The target is a TIR domain-containing protein from Asteraceae.

Target sequence: MASSSSYSLPEPTPSSRSYSFNVFLSFRGEDTRKTFVDHLYSALVDRKISTYKDDETLPRGESIRPSLLEAIEASQIAVIIFSENYADSSWCLEELAHIMKCKDERELIVMPVFYDVVPSEVRKQEGEFGRGFAKQEARNVNKVESWRKALVDASEIAGWEPKNIANG

Starting minibinder sequence: MSKLSKKLLKALVERGKRTNLSFEEVFEEARIFNEINNILIELGIMKDEGYPEITEEEFEELKKEYREEMKKKAEQ

Modelled complex:
Amino acid sequence: MASSSSYSLPEPTPSSRSYSFNVFLSFRGEDTRKTFVDHLYSALVDRKISTYKDDETLPRGESIRPSLLEAIEASQIAVIIFSENYADSSWCLEELAHIMKCKDERELIVMPVFYDVVPSEVRKQEGEFGRGFAKQEARNVNKVESWRKALVDASEIAGWEPKNIANG
Amino acid sequence: MSKLSKKLLKALVERGKRTNLSFEEVFEEARIFNEINNILIELGIMKDEGYPEITEEEFEELKKEYREEMKKKAEQ
């Protein structure tokens, strides 16, 4: 096989970092409809990309489950699907805050996806997105500023531009 | 992976230099990110911007430059 003309890009190889999942999906099931997130999940798995997708139908307590935090910490890439009612869920906001902490502390790659919302609505907590967040301002006074910071930071990653990826 | 954007790989190379990754680790990050992009394009969520695909020659040159730069960094 001629080395230059036959070079193939390698098939996936495990990272030297120990990850339990290549991808963690953060989403609001109500907004994304089961078919979108399920299709994304299935397509990733079909490509041999290990993916964590939390089951929103399970009962939730007052605090985010330790297993969810562990999954985020053990993930290579977190895909955050921002949608109209994402901020209406204190669980999504707690998840987001932990994702952004892992971005800063563990070099987690964060990939925001804006599903029927625009980045400015997320960054400014305005529009239909902002209605959900306003409920949190009333319900969760002591956490809302950390959630606001996480929303601003994540929305400023703004798409797939190489500069944003490199600045991580 | 059959296609890999030159722009994406270059961006993740810069991240890899900052975070002291091997080129193989940088490439794996790029491969996974590229597959996510492709799925989102197929699902109609993301627009295909048509960024140029990296050639074999460009890939090998980038790999060589990365490894040389990281070797110099480690010697300092």
């Amino acid at each position: 096989m001629a080395s230059s003309s036959s070079y193939s890009l390698p098939e996936p190889t495990p990272s030297s970092r120990s990850y339990s999942f290549n991808v963690f999906l953060s989403f609001r099931g109500e907004d994304t409809r089961k078919t979108f997130v399920d299709h994304l999940y299935s397509a990733l798995v079909d490509r041999k990309i290990s993916t964590y997708k939390d089951d929103e139908t399970l009962p939730r307590g007052e605090s985010i489950r330790p297993s969810l935090l562990e999954a985020i910490e053990a993930s290579q890439i977190a895909v955050i699907i921002f949608s109209e009612n994402y901020a209406d869920s204190s669980w999504c906001l707690e998840e987001l805050a932990h994702i952004m902490k892992c971005k800063d502390e563990r070099e987690l790659i964060v990939m925001p996806v804006f599903y029927d919302v625009v980045p400015s609505e997320v960054r400014k907590q305005e529009g239909e997105f902002g209605r959900g967040f306003a409920k949190q301002e009333a319900r969760n006074v002591n956490k809302v500023e950390s959630w606001r910071k996480a929303l601003v930071d994540a929305s400023e990653i703004a798409g797939w531009e190489p500069k944003n990826i490199a600045n991580g | 992976m059959s296609k890999l954007s030159k722009k994406l790989l270059k961006a993740l190379v810069e991240r890899g230099k900052r975070t002291n990754l091997s080129f193989e680790e940088v490439f794996e990050e790029a491969r996974i990110f590229n597959e996510i992009n492709n799925i989102l394009i197929e699902l109609g969520i993301m627009k295909d911007e048509g960024y140029p695909e990296i050639t074999e020659e460009e890939f090998e040159e980038l790999k060589k430059e990365y490894r040389e730069e990281m070797k110099k960094k480690a010697e300092q």

Every structure and binding effect described here is computed rather than measured.

With L21W, the modelled interface deteriorates sharply. Leu21 lies in a binder loop and only grazes the target's Arg17, and with tryptophan there the binder cannot be placed reliably. The loop may not accommodate so large a ring, though the faint contact does not explain a loss of this size.

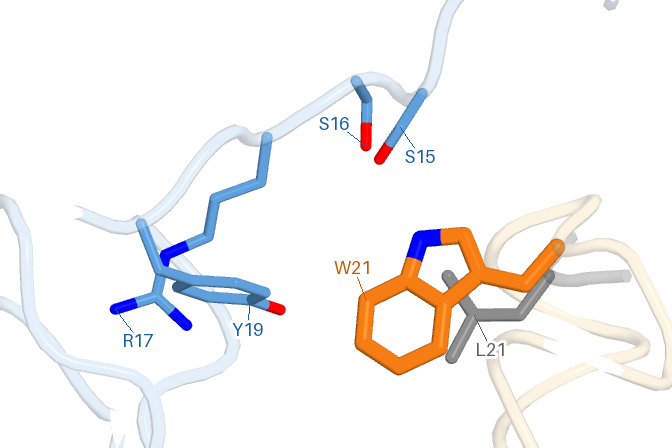
L21W beside target Ser15, Ser16, Arg17 and Tyr19, with the old side chain gray, the new one orange and the target's residues blue. Here and below, any dashes link polar atoms that lie close in one sampled model; the text follows the consensus of the predictions, so the two can differ.

F27P ranks lower than the starting design. Phe27, in the binder's second helix, has no consistent contact with the target, yet the proline variant finds no dependable binding position. Proline lacks the backbone NH that helical hydrogen bonds need, so the likely cost is a distorted helix.

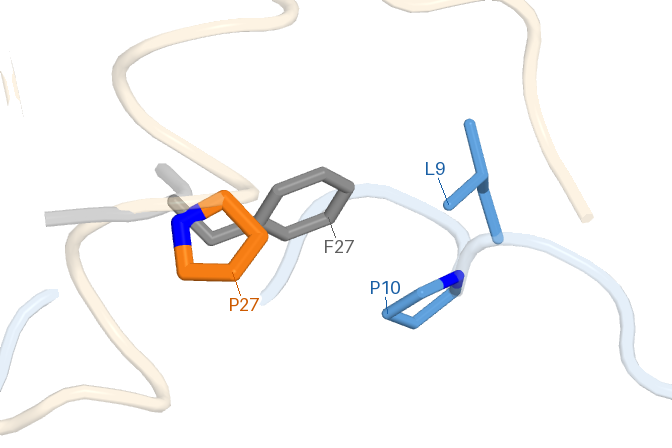
F27P overlaid on the earlier design's pose, near target Leu9 and Pro10.

The pair R15Y/R31Y is disfavored by the calculation. Arg15, in the binder's first helix, sits near the like-charged target Arg17, but it also hydrogen-bonds to the backbone of target Glu107 and rests against Ile109. Binder Arg31, in the second helix, has no regular partner. The variant docks differently, with Tyr15 on target His39 and Tyr31 on target Trp160 and Ile165. Losing the Arg15 hydrogen bond may contribute, but the two substitutions cannot be separated.

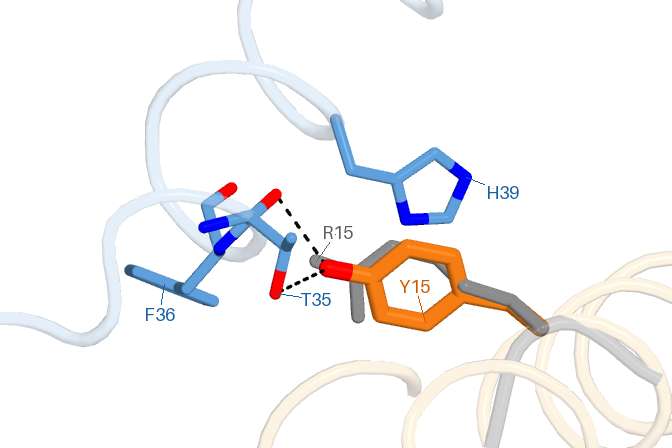
R15Y with target Thr35, Phe36 and His39, the old binder overlaid on the new pose.

A11W ranks far worse than the starting design. Ala11, in the binder's first helix, sits against target Pro162, whereas the tryptophan variant has no well-defined place on the target. A methyl group that already reaches its partner probably leaves little room for a double ring.

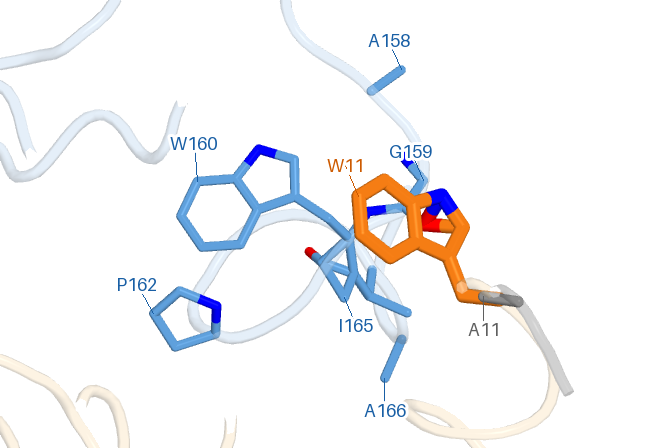
A11W near target Trp160, Pro162, Ile165 and Ala166.

F33W is predicted to stabilize the complex, and this variant becomes the working design. In the binder's second helix, Phe33 lies against a hydrophobic patch formed by target Ile109, Met111, Trp160 and Ile165. Trp33 keeps only Ile109 and Met111 as the binder shifts, and binder Ile36 loses touch with target Val23. The broader ring may fit this patch better, although the contacts alone do not show why.

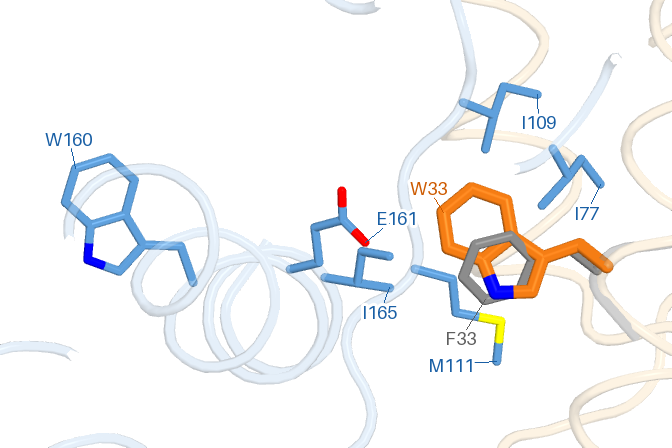
F33W among target Ile109, Met111, Trp160 and Ile165.

Adding E25F/I39L to the working design is strongly disfavored by the calculation. Both sites are in the binder's second helix: Glu25 skims target Ser15, Ser16 and Arg17, while Ile39 nestles among target Leu40, Ala43, Leu44 and Arg47. The binder relocates, bringing Phe25 to target Asp116 and Leu39 to target Met111 and Trp160. An aromatic ring may be ill suited to the polar loop, or leucine's different branching may spoil the fit against the target helix.

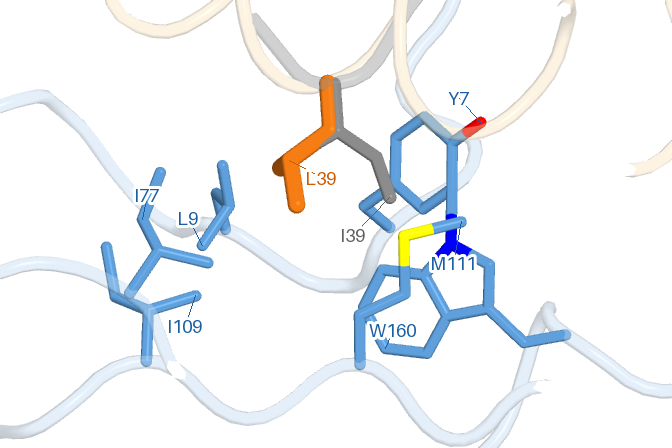
I39L with target Ile109, Met111 and Trp160, the old binder superimposed on the new pose.

K7V ranks lower than the working design. In the binder's first helix, Lys7 leans on target Ile165, and Val7 meets target Pro162 instead as the binder shifts. Binder Ala11 also reaches Pro162, and binder Glu25 picks up target Ser15 and a hydrogen bond to the Ser16 backbone. These added contacts do not explain the decline, but valine's low helix propensity might.

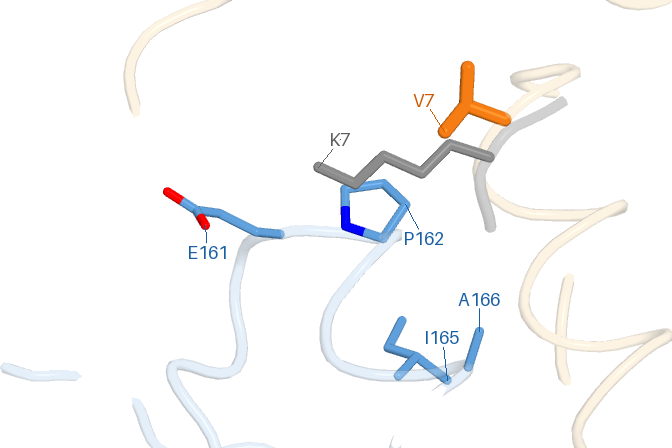
K7V beside target Glu161, Pro162, Ile165 and Ala166.

With K7E/I45V the modelled interface improves, and both substitutions join Trp33 in the working design. The binder shifts, and its position 7 again trades target Ile165 for Pro162. In the binder loop after the second helix, the smaller Val45 keeps isoleucine's partners, target Phe36 and Tyr115. Since Val7 also reaches Pro162, that contact alone is unlikely to account for the gain. Glutamate's charge or its compatibility with a helix may help, as may a snugger fit at position 45, but neither substitution is tested alone.

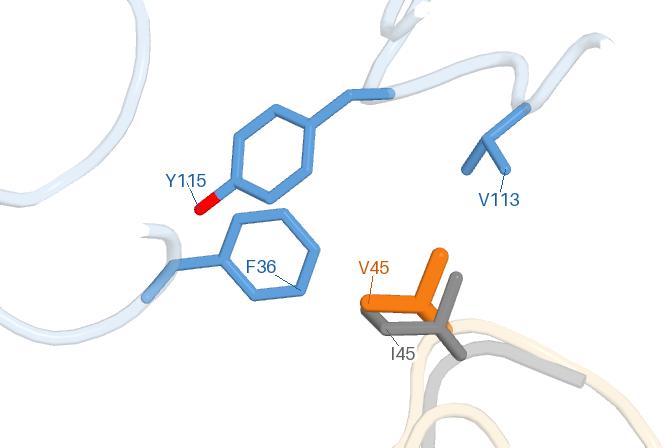
I45V next to target Phe36, Val113 and Tyr115.

N37L is predicted to destabilize the complex severely. Asn37, in the binder's second helix, just brushes target Met111. The variant adopts another orientation, in which Leu37 makes only glancing contact with target Arg47. Extra hydrophobic surface may encourage a competing arrangement, though such light contacts leave the cause uncertain.

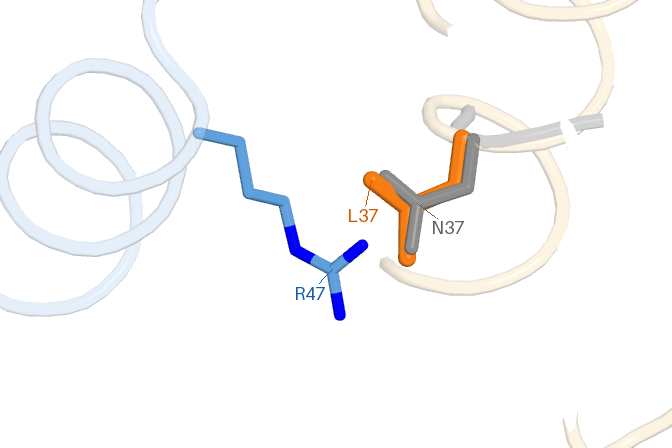
N37L near target Arg47, the old binder overlaid on the new pose.

R18F/E35R ranks far below the working design. Arg18, in the binder's first helix, forms a salt bridge with target Glu107. Glu35, in the second, forms one with target Arg47 and also lies against target Ile49. With both ion pairs removed, no reliable binding arrangement emerges. Lost charge complementarity is a plausible cause, though this variant cannot apportion the damage.

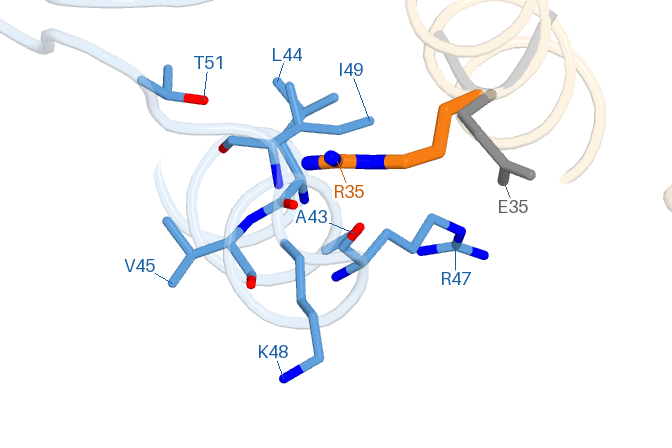
E35R superimposed on the earlier design's pose, near target Arg47, Lys48 and Ile49.

On its own, E35R also makes the modelled interface deteriorate sharply. Binder Arg35 still rests on target Arg47 and Ile49, and even hydrogen-bonds to the Arg47 backbone, but like charges now replace the salt bridge. As the binder shifts, its Leu8 gains target Pro162 and its Ile36 regains target Val23, while its Ile32 loses target Ile49. This substitution alone suffices for a large loss, suggesting that the negative charge matters more than the new contacts.

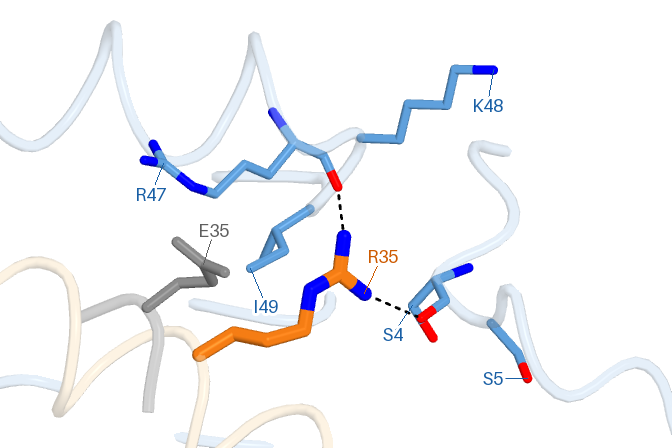
E35R beside target Arg47, Lys48 and Ile49.

The calculation disfavors E25I/Y51E. In the working design, Glu25 lightly touches target Ser16, and Tyr51, in a binder loop, lies against target Pro162. The variant sits differently, with Ile25 on target Phe36 and Glu51 just reaching target Arg47. Both variants with a hydrophobic residue at position 25 thus reposition the binder, but each carries a second substitution, and here losing the tyrosine ring could matter as much.

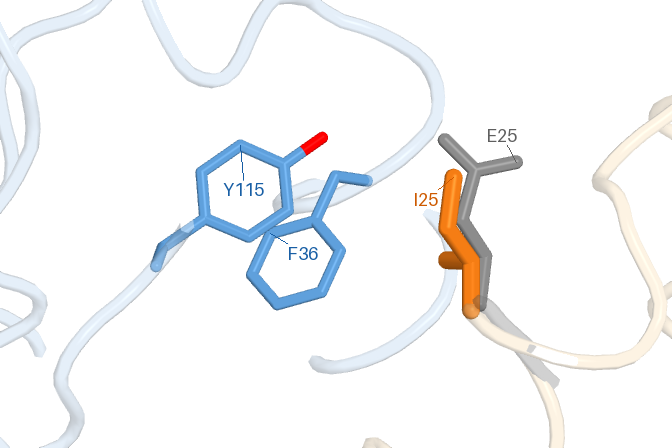
E25I with target Phe36 and Tyr115, the old binder overlaid on the new pose.

T19S/N37F ranks worse than the working design. Thr19, in the binder's first helix, rests on target Glu107, a contact that the smaller serine does not maintain. In a shifted pose, binder Phe37 reaches target Met111, Trp160 and Ile165, where asparagine only skims Met111. More hydrophobic contact does not guarantee a gain: the ring may compete with binder Trp33 for this patch, or the loss at position 19 may outweigh it.

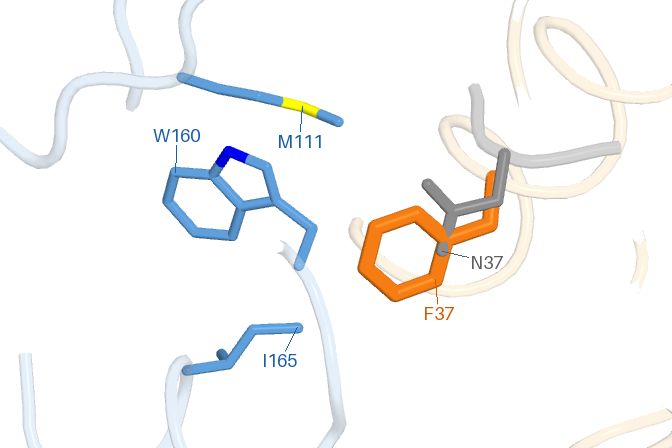
N37F against target Met111, Trp160 and Ile165.

For E7Q/I36E, the prediction is a strongly destabilized complex. Binder Glu7 touches target Pro162, and Ile36, in the second helix, is tucked against target Ile77, Val79 and Met111. The variant cannot be positioned with any certainty. Burying a carboxylate among nonpolar side chains is the likelier problem, although a contribution from Gln7 cannot be excluded.

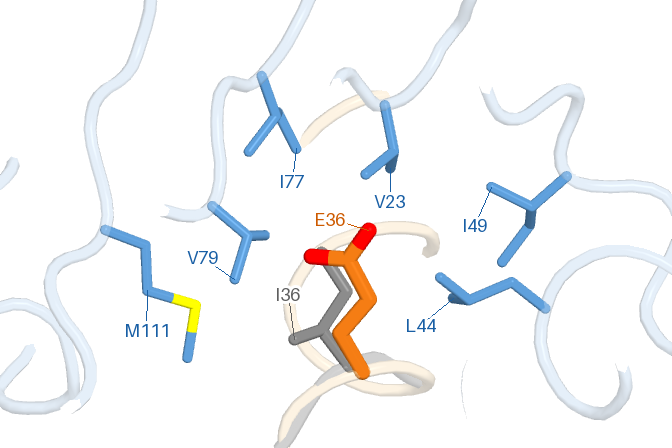
I36E overlaid on the earlier design's pose, among target Val23, Ile77, Val79 and Met111.

L12F/M46L is favored by the calculation, and both substitutions enter the working design. Leu12, in the binder's first helix, has no consistent partner at this stage, whereas the larger Phe12 reaches target Ile165. Binder loop position 46 makes no lasting target contact as either methionine or leucine. Elsewhere, binder Glu7 gains target Trp160, and binder Arg15 gains a salt bridge with target Glu107 and contact with Ile165. The phenyl ring may seat the first helix more closely, but Leu46 could also help indirectly.

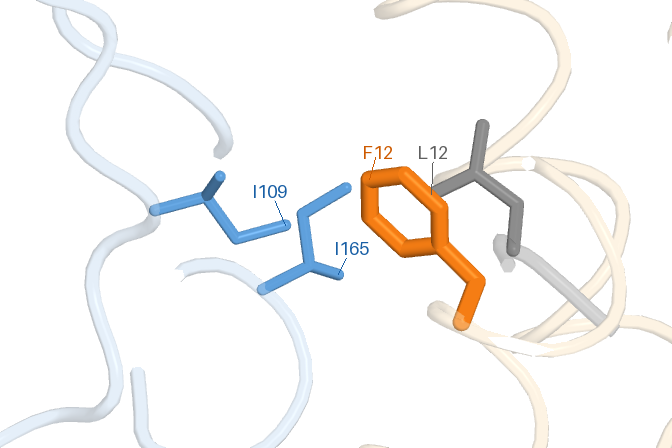
L12F beside target Ile109 and Ile165.

The best design overall carries K7E/L12F/F33W/I45V/M46L. It ranks far higher than the starting design, and its interface is predicted with confidence.

Final minibinder sequence: MSKLSKELLKAFVERGKRTNLSFEEVFEEARIWNEINNILIELGVLKDEGYPEITEEEFEELKKEYREEMKKKAEQ

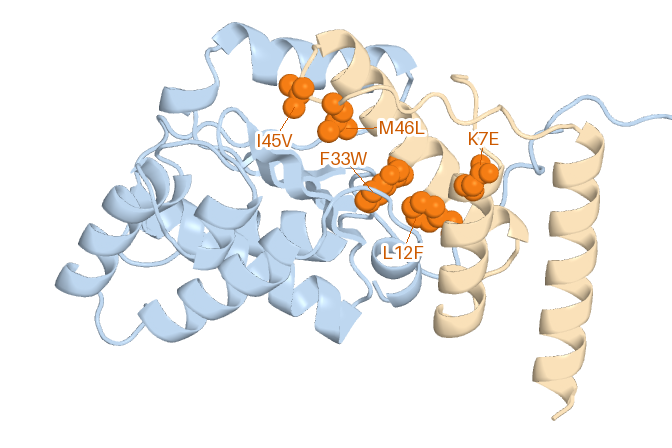
The whole final complex, with the target pale blue, the binder pale orange and the side chains that differ from the start as orange spheres.

For this target, the predictions favor a binder whose second helix presents a continuous hydrophobic face. Trp33 covers the target patch of Ile109, Met111, Trp160 and Ile165, and tryptophan here is the only gain traced to a single substitution. Aliphatic Ile32 and Ile36 meet the target strands around Ile77, while Ile39, Leu40 and Leu43 follow the target helix from Phe36 to Arg47. Binder Val45 extends this face to target Phe36 and Tyr115.

Around that core, the calculations favor complementary charges: acidic binder residues at 35 and 42 for target Arg47, with the clearest evidence for Glu35, and arginines at 15 and 18 for target Glu107. The preferred first helix has a small Ala11 against target Pro162, an aromatic Phe12 against target Ile165, and Glu7 beside target Trp160. A polar Glu25 on the second helix supplies hydrogen bonds to target Ser16.

The predictions argue against tryptophan at binder positions 11 and 21, proline at 27, valine at 7 and a positive charge at 35. Large hydrophobic residues at 37 also fare poorly. On the evidence of paired substitutions only, they further discourage a charge at 36, hydrophobic residues at 25 and aromatic replacements for the arginines at 15 and 18.